# A nanobody against Synechocystis Ssl1464

The nanobody covered two helical stretches of the Synechocystis protein Ssl1464, a proline-containing loop following the second, and the edges of nearby strands. Structures and binding changes alike came from a computational model of the interface, not from measurements.

Target: MPEVTFDIVWPDGSEDQFYSPSTVVNQYFQSGQTYELADFVQRSQKSLTLASERVRQVYGRPCSMAIAQLKKIETKAECFSHNPDPKVTIQNIDHD

Starting nanobody: EVQLVESGGGLVQAGGSLRLSCVASGITSNLDMMAWYRQPPGNERDWVATIFFRGTRYADSVKGRFTVSRDNAKNTLYLQMNSLEPEDTATYYCWDFFNKIWGQGTLVTVSS

In silico complex, binder last:
């Protein structure tokens, strides 16, 4: 089960929700904060890669869910790559 | 200080090819999200292509003809332009999404 979910608003106003198997993503994002698209993707790469690595250290293999979330983020973010100044807002981060 | 310098533009016949370079200098080593734009004479700057971490995206008008790539060892972004058409005539700029800077541009003129 995911440890953290985070709700975001893409540059076009559409909403998405992503999952991390680790609370480490809380070190990279803040609720209510707006990020440049490039910065958001880089933070997603760092946090979800660390989350996957924590799963690997415990269970002997990377977390496929974290890798899938990162690919979903990257694929969707590419849709805004024609915009020179796209921004992403973290609406909510939900964890225990 | 971060600077982007484009080169490789020039005059070329329709159907020809050119390879543009964008050399990044200064403290940036992050070519993970960079784009090419072009400004046709008398027009607004139009998006051409983006290199995006692990993927690439292209404007419909150049898809199949242009290829963006990078060489991180040389801090250089490339745009290979094939099957050039007169409507590709423009000043081509590279854009750095992290540093929010444009290069100075390189002119491409495609004659029929």
């Amino acid at each position: 089960m995911p440890e953290v979910t985070f709700d975001i608003v893409w540059p076009d106003g559409s909403e998405d929700q992503f999952y991390s198997p680790s609370t480490v993503v809380n070190q990279y994002f803040q609720s209510g904060q707006t990020y440049e698209l490039a910065d958001f993707v880089q933070r997603s790469q760092k946090s979800l890669t660390l989350a996957s690595e924590r799963v690997r250290q415990v269970y002997g293999r990377p977390c496929s869910m974290a890798i899938a979330q990162l690919k979903k983020i990257e694929t969707k973010a590419e849709c805004f790559s024609h915009n020179p100044d796209p921004k992403v807002t973290i609406q909510n981060i939900d964890h225990d | 200080e971060v600077q982007l310098v484009e080169s490789g533009g020039g005059l070329v016949q329709a159907g020809g090819s050119l390879r543009l370079s964008c050399v990044a200098s200064g403290i940036t080593s992050n070519l993970d999200m960079m784009a090419w734009y072009r400004q046709p004479p008398g027009n607004e700057r139009d998006w051409v292509a983006t290199i995006f971490f692990r993927g690439t995206r292209y404007a419909d008008s150049v898809k199949g003809r242009f290829t963006v790539s990078r060489d991180n060892a040389k801090n250089t972004l490339y745009l290979q332009m094939n099957s050039l058409e007169p409507e590709d005539t423009a000043t081509y700029y590279c854009w750095d999404f992290f540093n929010k800077i444009w290069g100075q541009g390189t002119l491409v003129t495609v004659s029929s």

Numbering runs sequentially along each chain, not by an antibody scheme. Each step mutated the nanobody and was compared with the parent sequence, the best design up to that point.

## Step 1: Serine in place of Gly55

Gly55, in CDR2, grazed the target's Glu78. By the model's reckoning, the variant bound about as well as the parent sequence, which was kept. Serine hydrogen-bonded to Glu78, but the nanobody's Met33 lost contact with target Leu37, perhaps offsetting the gain.

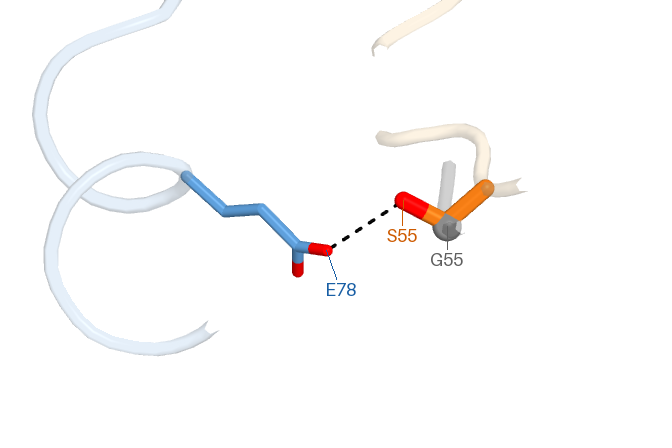
Serine in place of Gly55 beside Glu78, with the old residue gray, the new one orange and the target blue. In every panel, a dashed line is a polar contact in that particular model; some don't hold up in repeat predictions, and the text doesn't count them.

## Step 2: Isoleucine in place of Phe97

Phe97, in CDR3, lay against the target's Pro84 and Pro86. The predicted result was much weaker binding, with no reliable pose. Prolines pack well against aromatic faces, which a branched aliphatic side chain probably could not mimic.

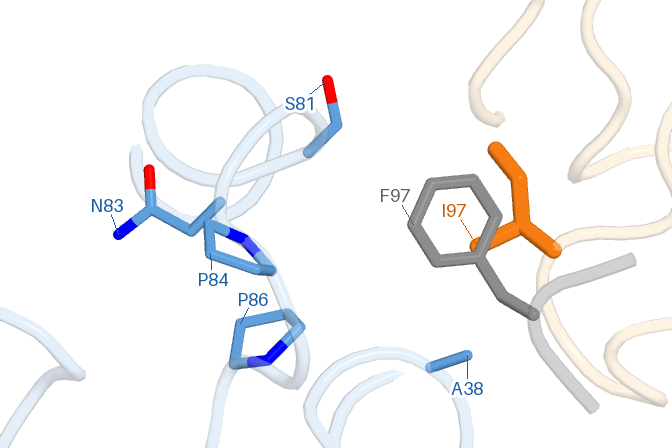
Isoleucine in place of Phe97, near target Pro84 and Pro86.

## Step 3: Glycine in place of Arg54, tyrosine in place of Phe97

Arg54, in CDR2, only brushed target Leu70 and Glu74, while Phe97 covered the two prolines. Edited this way, the nanobody was expected to bind more strongly, and it became the parent sequence.

Tyrosine kept the proline packing and added hydrogen bonds to the backbone of target Ser81 and Asn83. Glycine made no lasting contact, and the nanobody's Phe53 reached target Ala38. The new hydroxyl was a plausible cause, though neither mutation was tested alone.

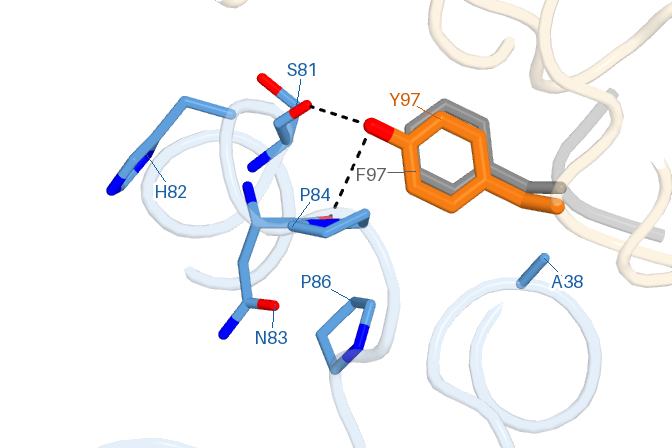
Tyrosine in place of Phe97, with target Ser81, Asn83, Pro84 and Pro86.

## Step 4: Valine in place of Thr56, leucine in place of Arg57

In CDR2, Thr56 skimmed target Glu78, while Arg57 packed against it and hydrogen-bonded to its backbone. All told, the variant bound more weakly in the model. Valine lost contact, and leucine kept the packing without the bond, suggesting that greasy side chains suited this acidic spot less well. The nanobody's Met33 and Phe53 also lost target Ser81 and Ala38, respectively.

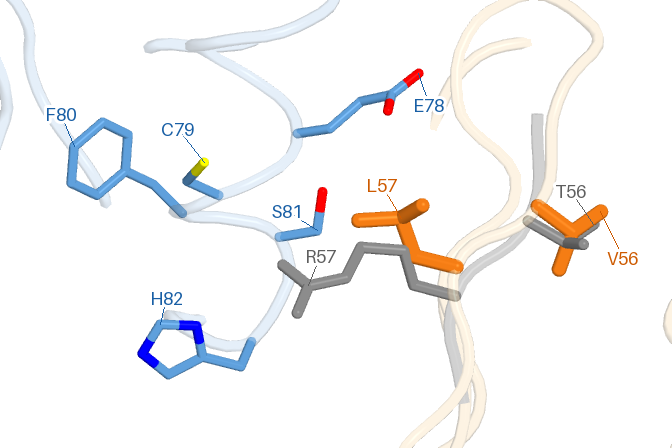
Valine in place of Thr56 and leucine in place of Arg57, near target Glu78.

## Step 5: Glycine in place of Ser29, lysine in place of Arg57

Ser29, in CDR1, had no stable contact, and Arg57 held target Glu78. This variant was a worse predicted binder than the parent sequence. Glycine touched nothing consistently; lysine packed against Glu78 and Ser81 but lacked the backbone bond, and the nanobody's Phe53 left target Ala38. Positive charge alone may not have replaced arginine's broader hydrogen-bonding group.

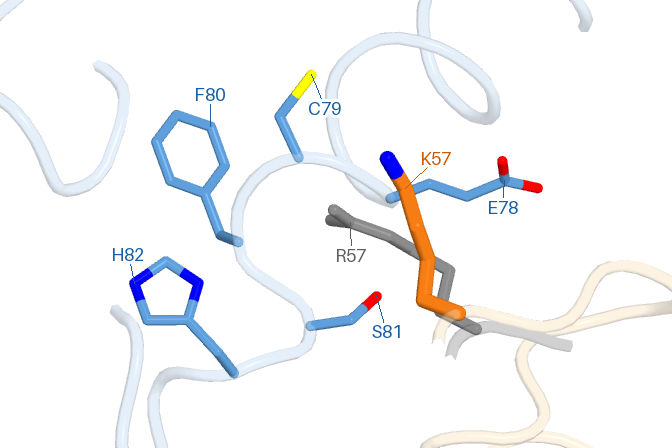
Lysine in place of Arg57, beside target Glu78 and Ser81.

## Step 6: Phenylalanine in place of Met33

Met33, in CDR1, rested on target Ala38 and Ser81. The variant performed better than the parent sequence in the prediction and replaced it.

Phenylalanine kept both contacts and reached target Leu37, probably filling the space between the helix and Ser81 more completely. The nanobody's Tyr97 gained packing on target Asn83, although Phe53 lost Ala38.

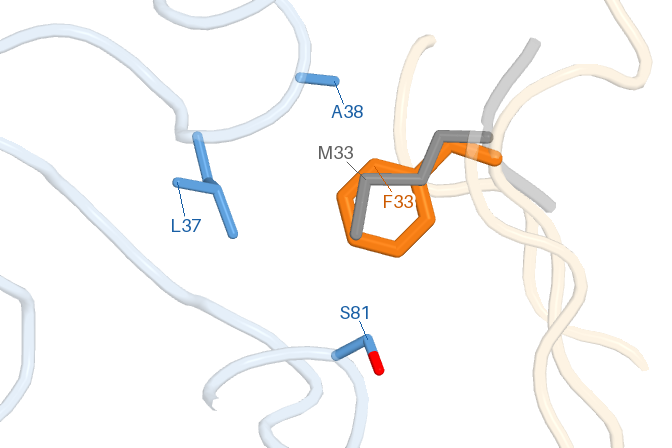
Phenylalanine in place of Met33, against target Leu37, Ala38 and Ser81.

## Step 7: Histidine in place of Phe33, leucine in place of both Phe98 and Lys100

Phe33 covered target Leu37, Ala38 and Ser81. In CDR3, Phe98 met target Ala38 and Gln42, and Lys100 formed salt bridges with Glu36 and Asp85. By the model's reckoning, the variant was far weaker, and its placement was uncertain. Losing the salt bridges, two phenyl rings, or both could have been responsible.

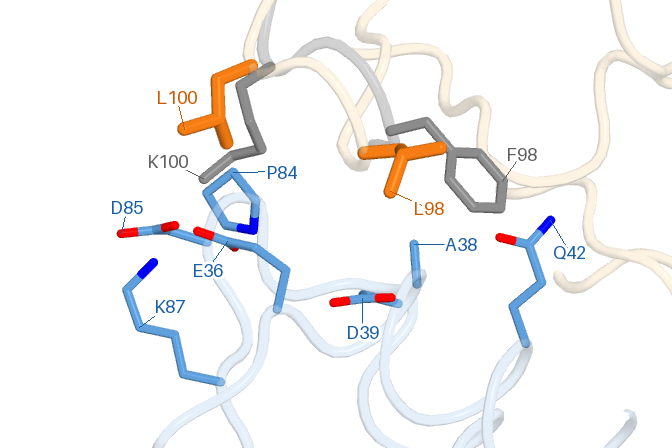
Leucine in place of Phe98 and Lys100, laid onto the earlier pose near target Glu36, Ala38, Gln42 and Asp85.

## Step 8: Isoleucine in place of Thr50

Thr50, in CDR2, packed against target Ser81 and hydrogen-bonded to its backbone. The prediction was a large drop in binding. Isoleucine touched Ser81 and His82 but could not make the bond, which likely mattered more than the added packing.

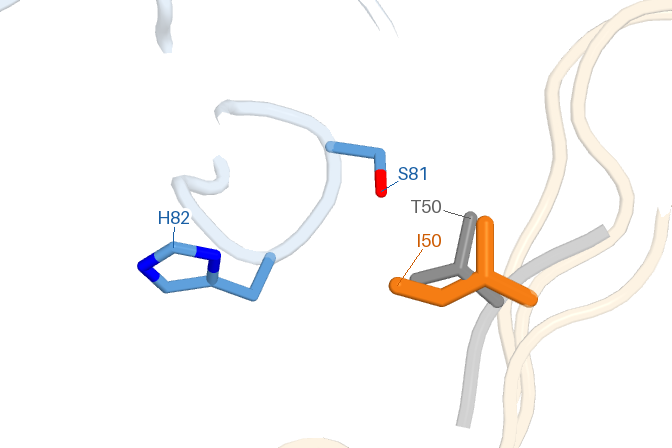
Isoleucine in place of Thr50, beside target Ser81 and His82.

## Step 9: Glutamate in place of Tyr97, valine in place of Phe98

Tyr97 gripped the target's proline loop, and Phe98 lay on Ala38 and Gln42. With these mutations, the nanobody was expected to bind much less strongly, and no trustworthy pose emerged. Both rings were gone, and glutamate may have sat uncomfortably near target Asp85.

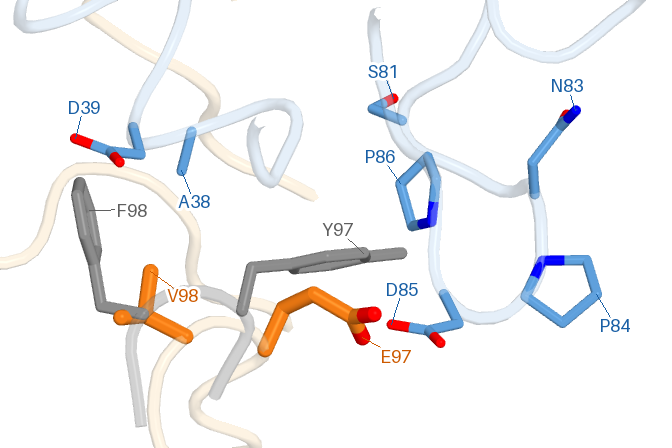
Glutamate in place of Tyr97 and valine in place of Phe98, near target Ala38, Pro84, Asp85 and Pro86.

## Step 10: Leucine in place of Asn30, valine in place of Phe52, isoleucine in place of Phe53

Asn30, in CDR1, grazed target Gln42. In CDR2, Phe52 covered target Ala77 and Glu78, and Phe53 covered Val41 and Gln45. Overall, computed binding was far weaker, with no dependable pose. The smaller CDR2 side chains may have left both helices poorly covered.

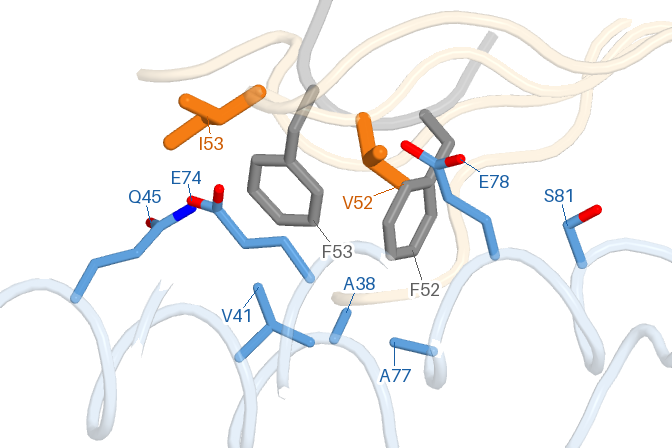
Valine in place of Phe52 and isoleucine in place of Phe53, near target Val41, Gln45, Ala77 and Glu78.

## Step 11: Leucine in place of Phe33, arginine in place of Tyr97

Both rings met target Ser81, with Phe33 extending to Leu37 and Ala38, and Tyr97 to the prolines. The variant was a much worse predicted binder and could not be placed reliably. Leucine probably filled less space, and flexible arginine may have fitted the loop poorly.

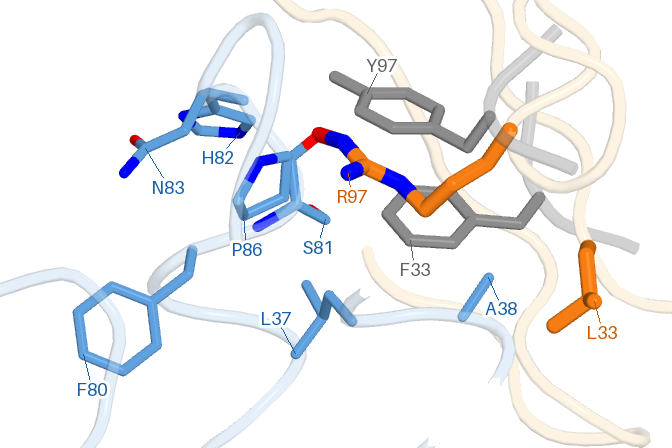
Leucine in place of Phe33 and arginine in place of Tyr97, near target Leu37, Ala38, Ser81 and Pro86.

## Step 12: Threonine in place of Asn30, isoleucine in place of Phe52, leucine in place of Tyr97

Asn30 brushed target Gln42, Phe52 lay on Ala77 and Glu78, and Tyr97 held the loop. In the model, the variant performed far below the parent sequence, without a convincing pose. Hydrophobicity alone seemed unable to replace the rings, though the mutations' effects could not be separated.

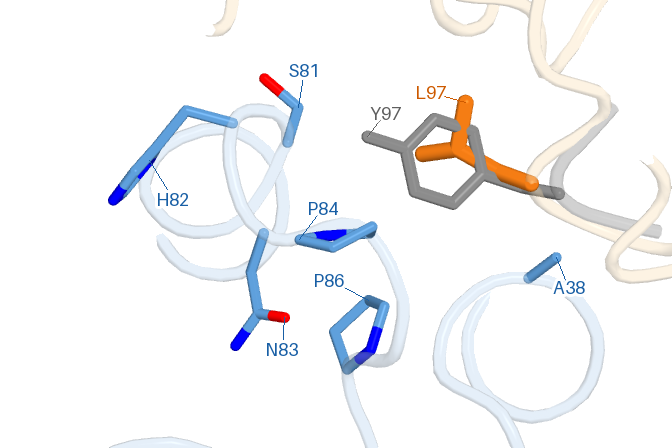
Leucine in place of Tyr97, laid onto the earlier pose beside target Ser81, Asn83, Pro84 and Pro86.

## Step 13: Methionine in place of Phe53, asparagine in place of both Arg57 and Tyr97

Phe53 touched target Val41 and Gln45, Arg57 now only packed against Glu78, and Tyr97 held the loop. The model judged the variant a far weaker binder.

Methionine shifted to target Glu74 and Glu78, Asn57 hydrogen-bonded to target Ser81, and Asn97 to the Pro84 backbone. The nanobody's Phe33 reached Pro86. These contacts apparently could not repay the lost aromatic packing.

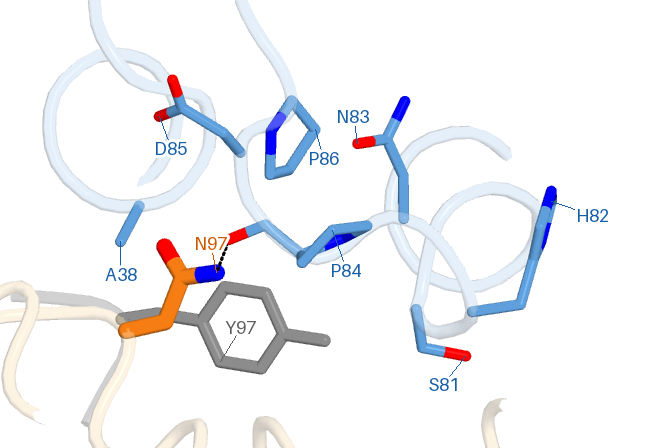
Asparagine in place of Tyr97, near target Pro84 and Pro86.

## Step 14: Serine in place of both Phe33 and Thr50, histidine in place of Phe53

Phe33 covered target Leu37, Ala38 and Ser81, Thr50 bonded to the Ser81 backbone, and Phe53 met Val41 and Gln45. Predicted binding fell sharply.

Ser33 hardly reached Ala38, Ser50 hydrogen-bonded to Ser81, and His53 kept only Val41. The nanobody's Phe52 gained Leu37 and Ala38, and its Gly55 backbone bonded to Glu78, but Tyr97 lost Asn83. The interface seemed to have rearranged around the missing bulk.

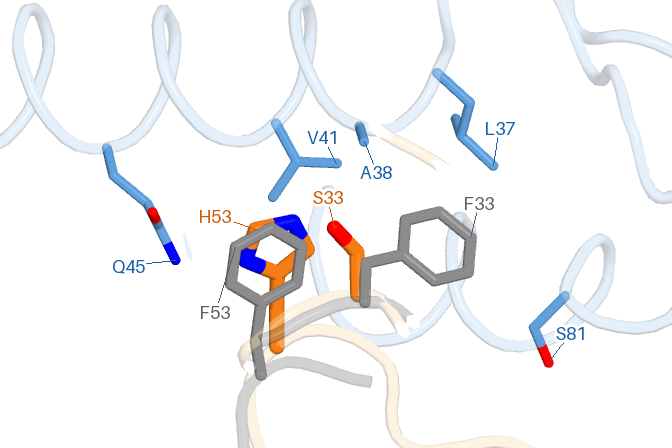
Serine in place of Phe33 and histidine in place of Phe53, near target Leu37, Ala38, Val41 and Gln45.

## Step 15: Proline in place of Arg57, isoleucine in place of Phe98

Arg57 leaned on target Glu78, and Phe98 on Ala38 and Gln42. So mutated, the nanobody was expected to bind much less strongly. Proline still met Glu78 but may have strained the backbone, while isoleucine only skimmed the ring's former partners.

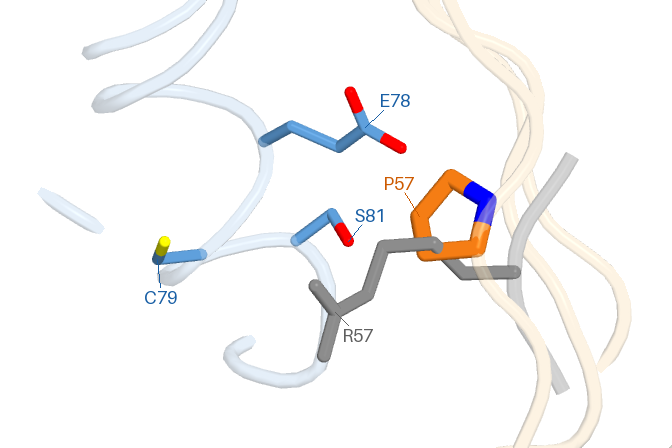
Proline in place of Arg57, beside target Glu78.

## Step 16: Glycine in place of Ser29, serine in place of both Asp32 and Gly55

Ser29 and Asp32, in CDR1, made no lasting contacts, and Gly55 grazed target Glu78. All told, the variant bound more strongly in the model and became the parent sequence.

Ser55 hydrogen-bonded to Glu78, while Gly29 and Ser32 stayed clear of the target. That bond had brought no net gain in step 1, so the contacts did not fully explain the result. Removing a negative charge near an acidic surface, or changing CDR1's shape, might have contributed.

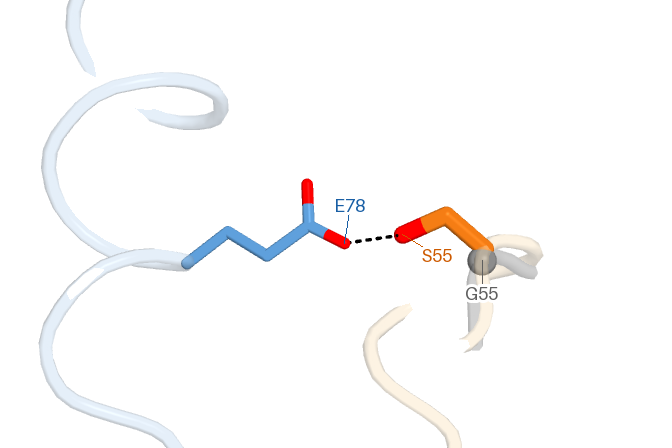
Serine in place of Gly55, beside target Glu78.

## Step 17: Arginine in place of both Phe98 and Lys100

Phe98 lay on target Ala38 and Gln42; Lys100 paired with Glu36 and Asp85, close to the like-charged Lys87. The variant was a far worse predicted binder than the parent sequence. Arg100 reproduced lysine's contacts, whereas Arg98 scarcely reached the helix, making the lost ring the likelier cause.

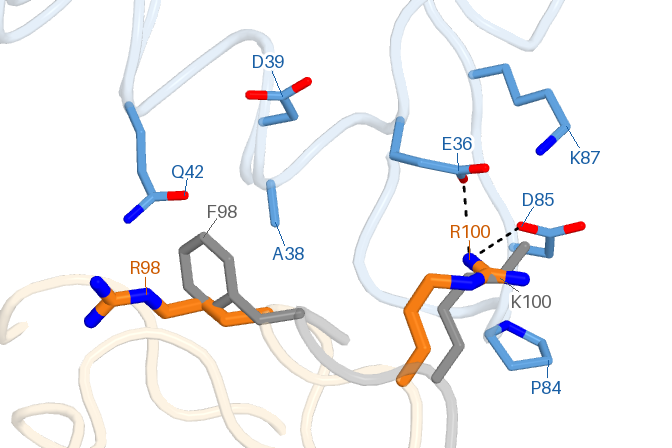
Arginine in place of Phe98 and Lys100, near target Glu36, Ala38, Gln42, Asp85 and Lys87.

## The final design

The best design came from step 16 and carried Gly29, Ser32, Phe33, Gly54, Ser55 and Tyr97. It was predicted to bind far better than the starting nanobody, with moderate confidence in the interface.

Final nanobody: EVQLVESGGGLVQAGGSLRLSCVASGITGNLSFMAWYRQPPGNERDWVATIFFGSTRYADSVKGRFTVSRDNAKNTLYLQMNSLEPEDTATYYCWDYFNKIWGQGTLVTVSS

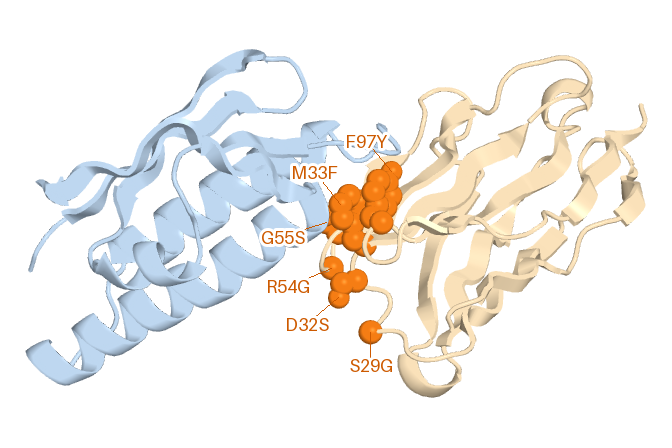
The final complex, with the target pale blue, the nanobody pale orange and side chains differing from the start as orange spheres.

## What this target wants from a binder

The predictions favored aromatic cover. Phenylalanine suited nanobody position 33, over target Leu37, Ala38 and Ser81, and a ring suited position 97, over Pro84 and Pro86, where tyrosine also bonded to the backbone. The helices appeared to want Phe52, Phe53 and Phe98, although these were only replaced alongside other mutations.

Polar anchors accompanied the rings: Thr50 at the target's Ser81 backbone, Ser55 and Arg57 at Glu78, and a positive side chain at position 100 between Glu36 and Asp85. The nanobody's Tyr37, Trp47 and Trp95 held target His82 and Pro84, but were never varied.

The predictions argued against trading these rings for aliphatic, polar or charged side chains, and against greasy replacements for the anchors. An extra hydrogen bond or packing contact did not by itself ensure better predicted binding.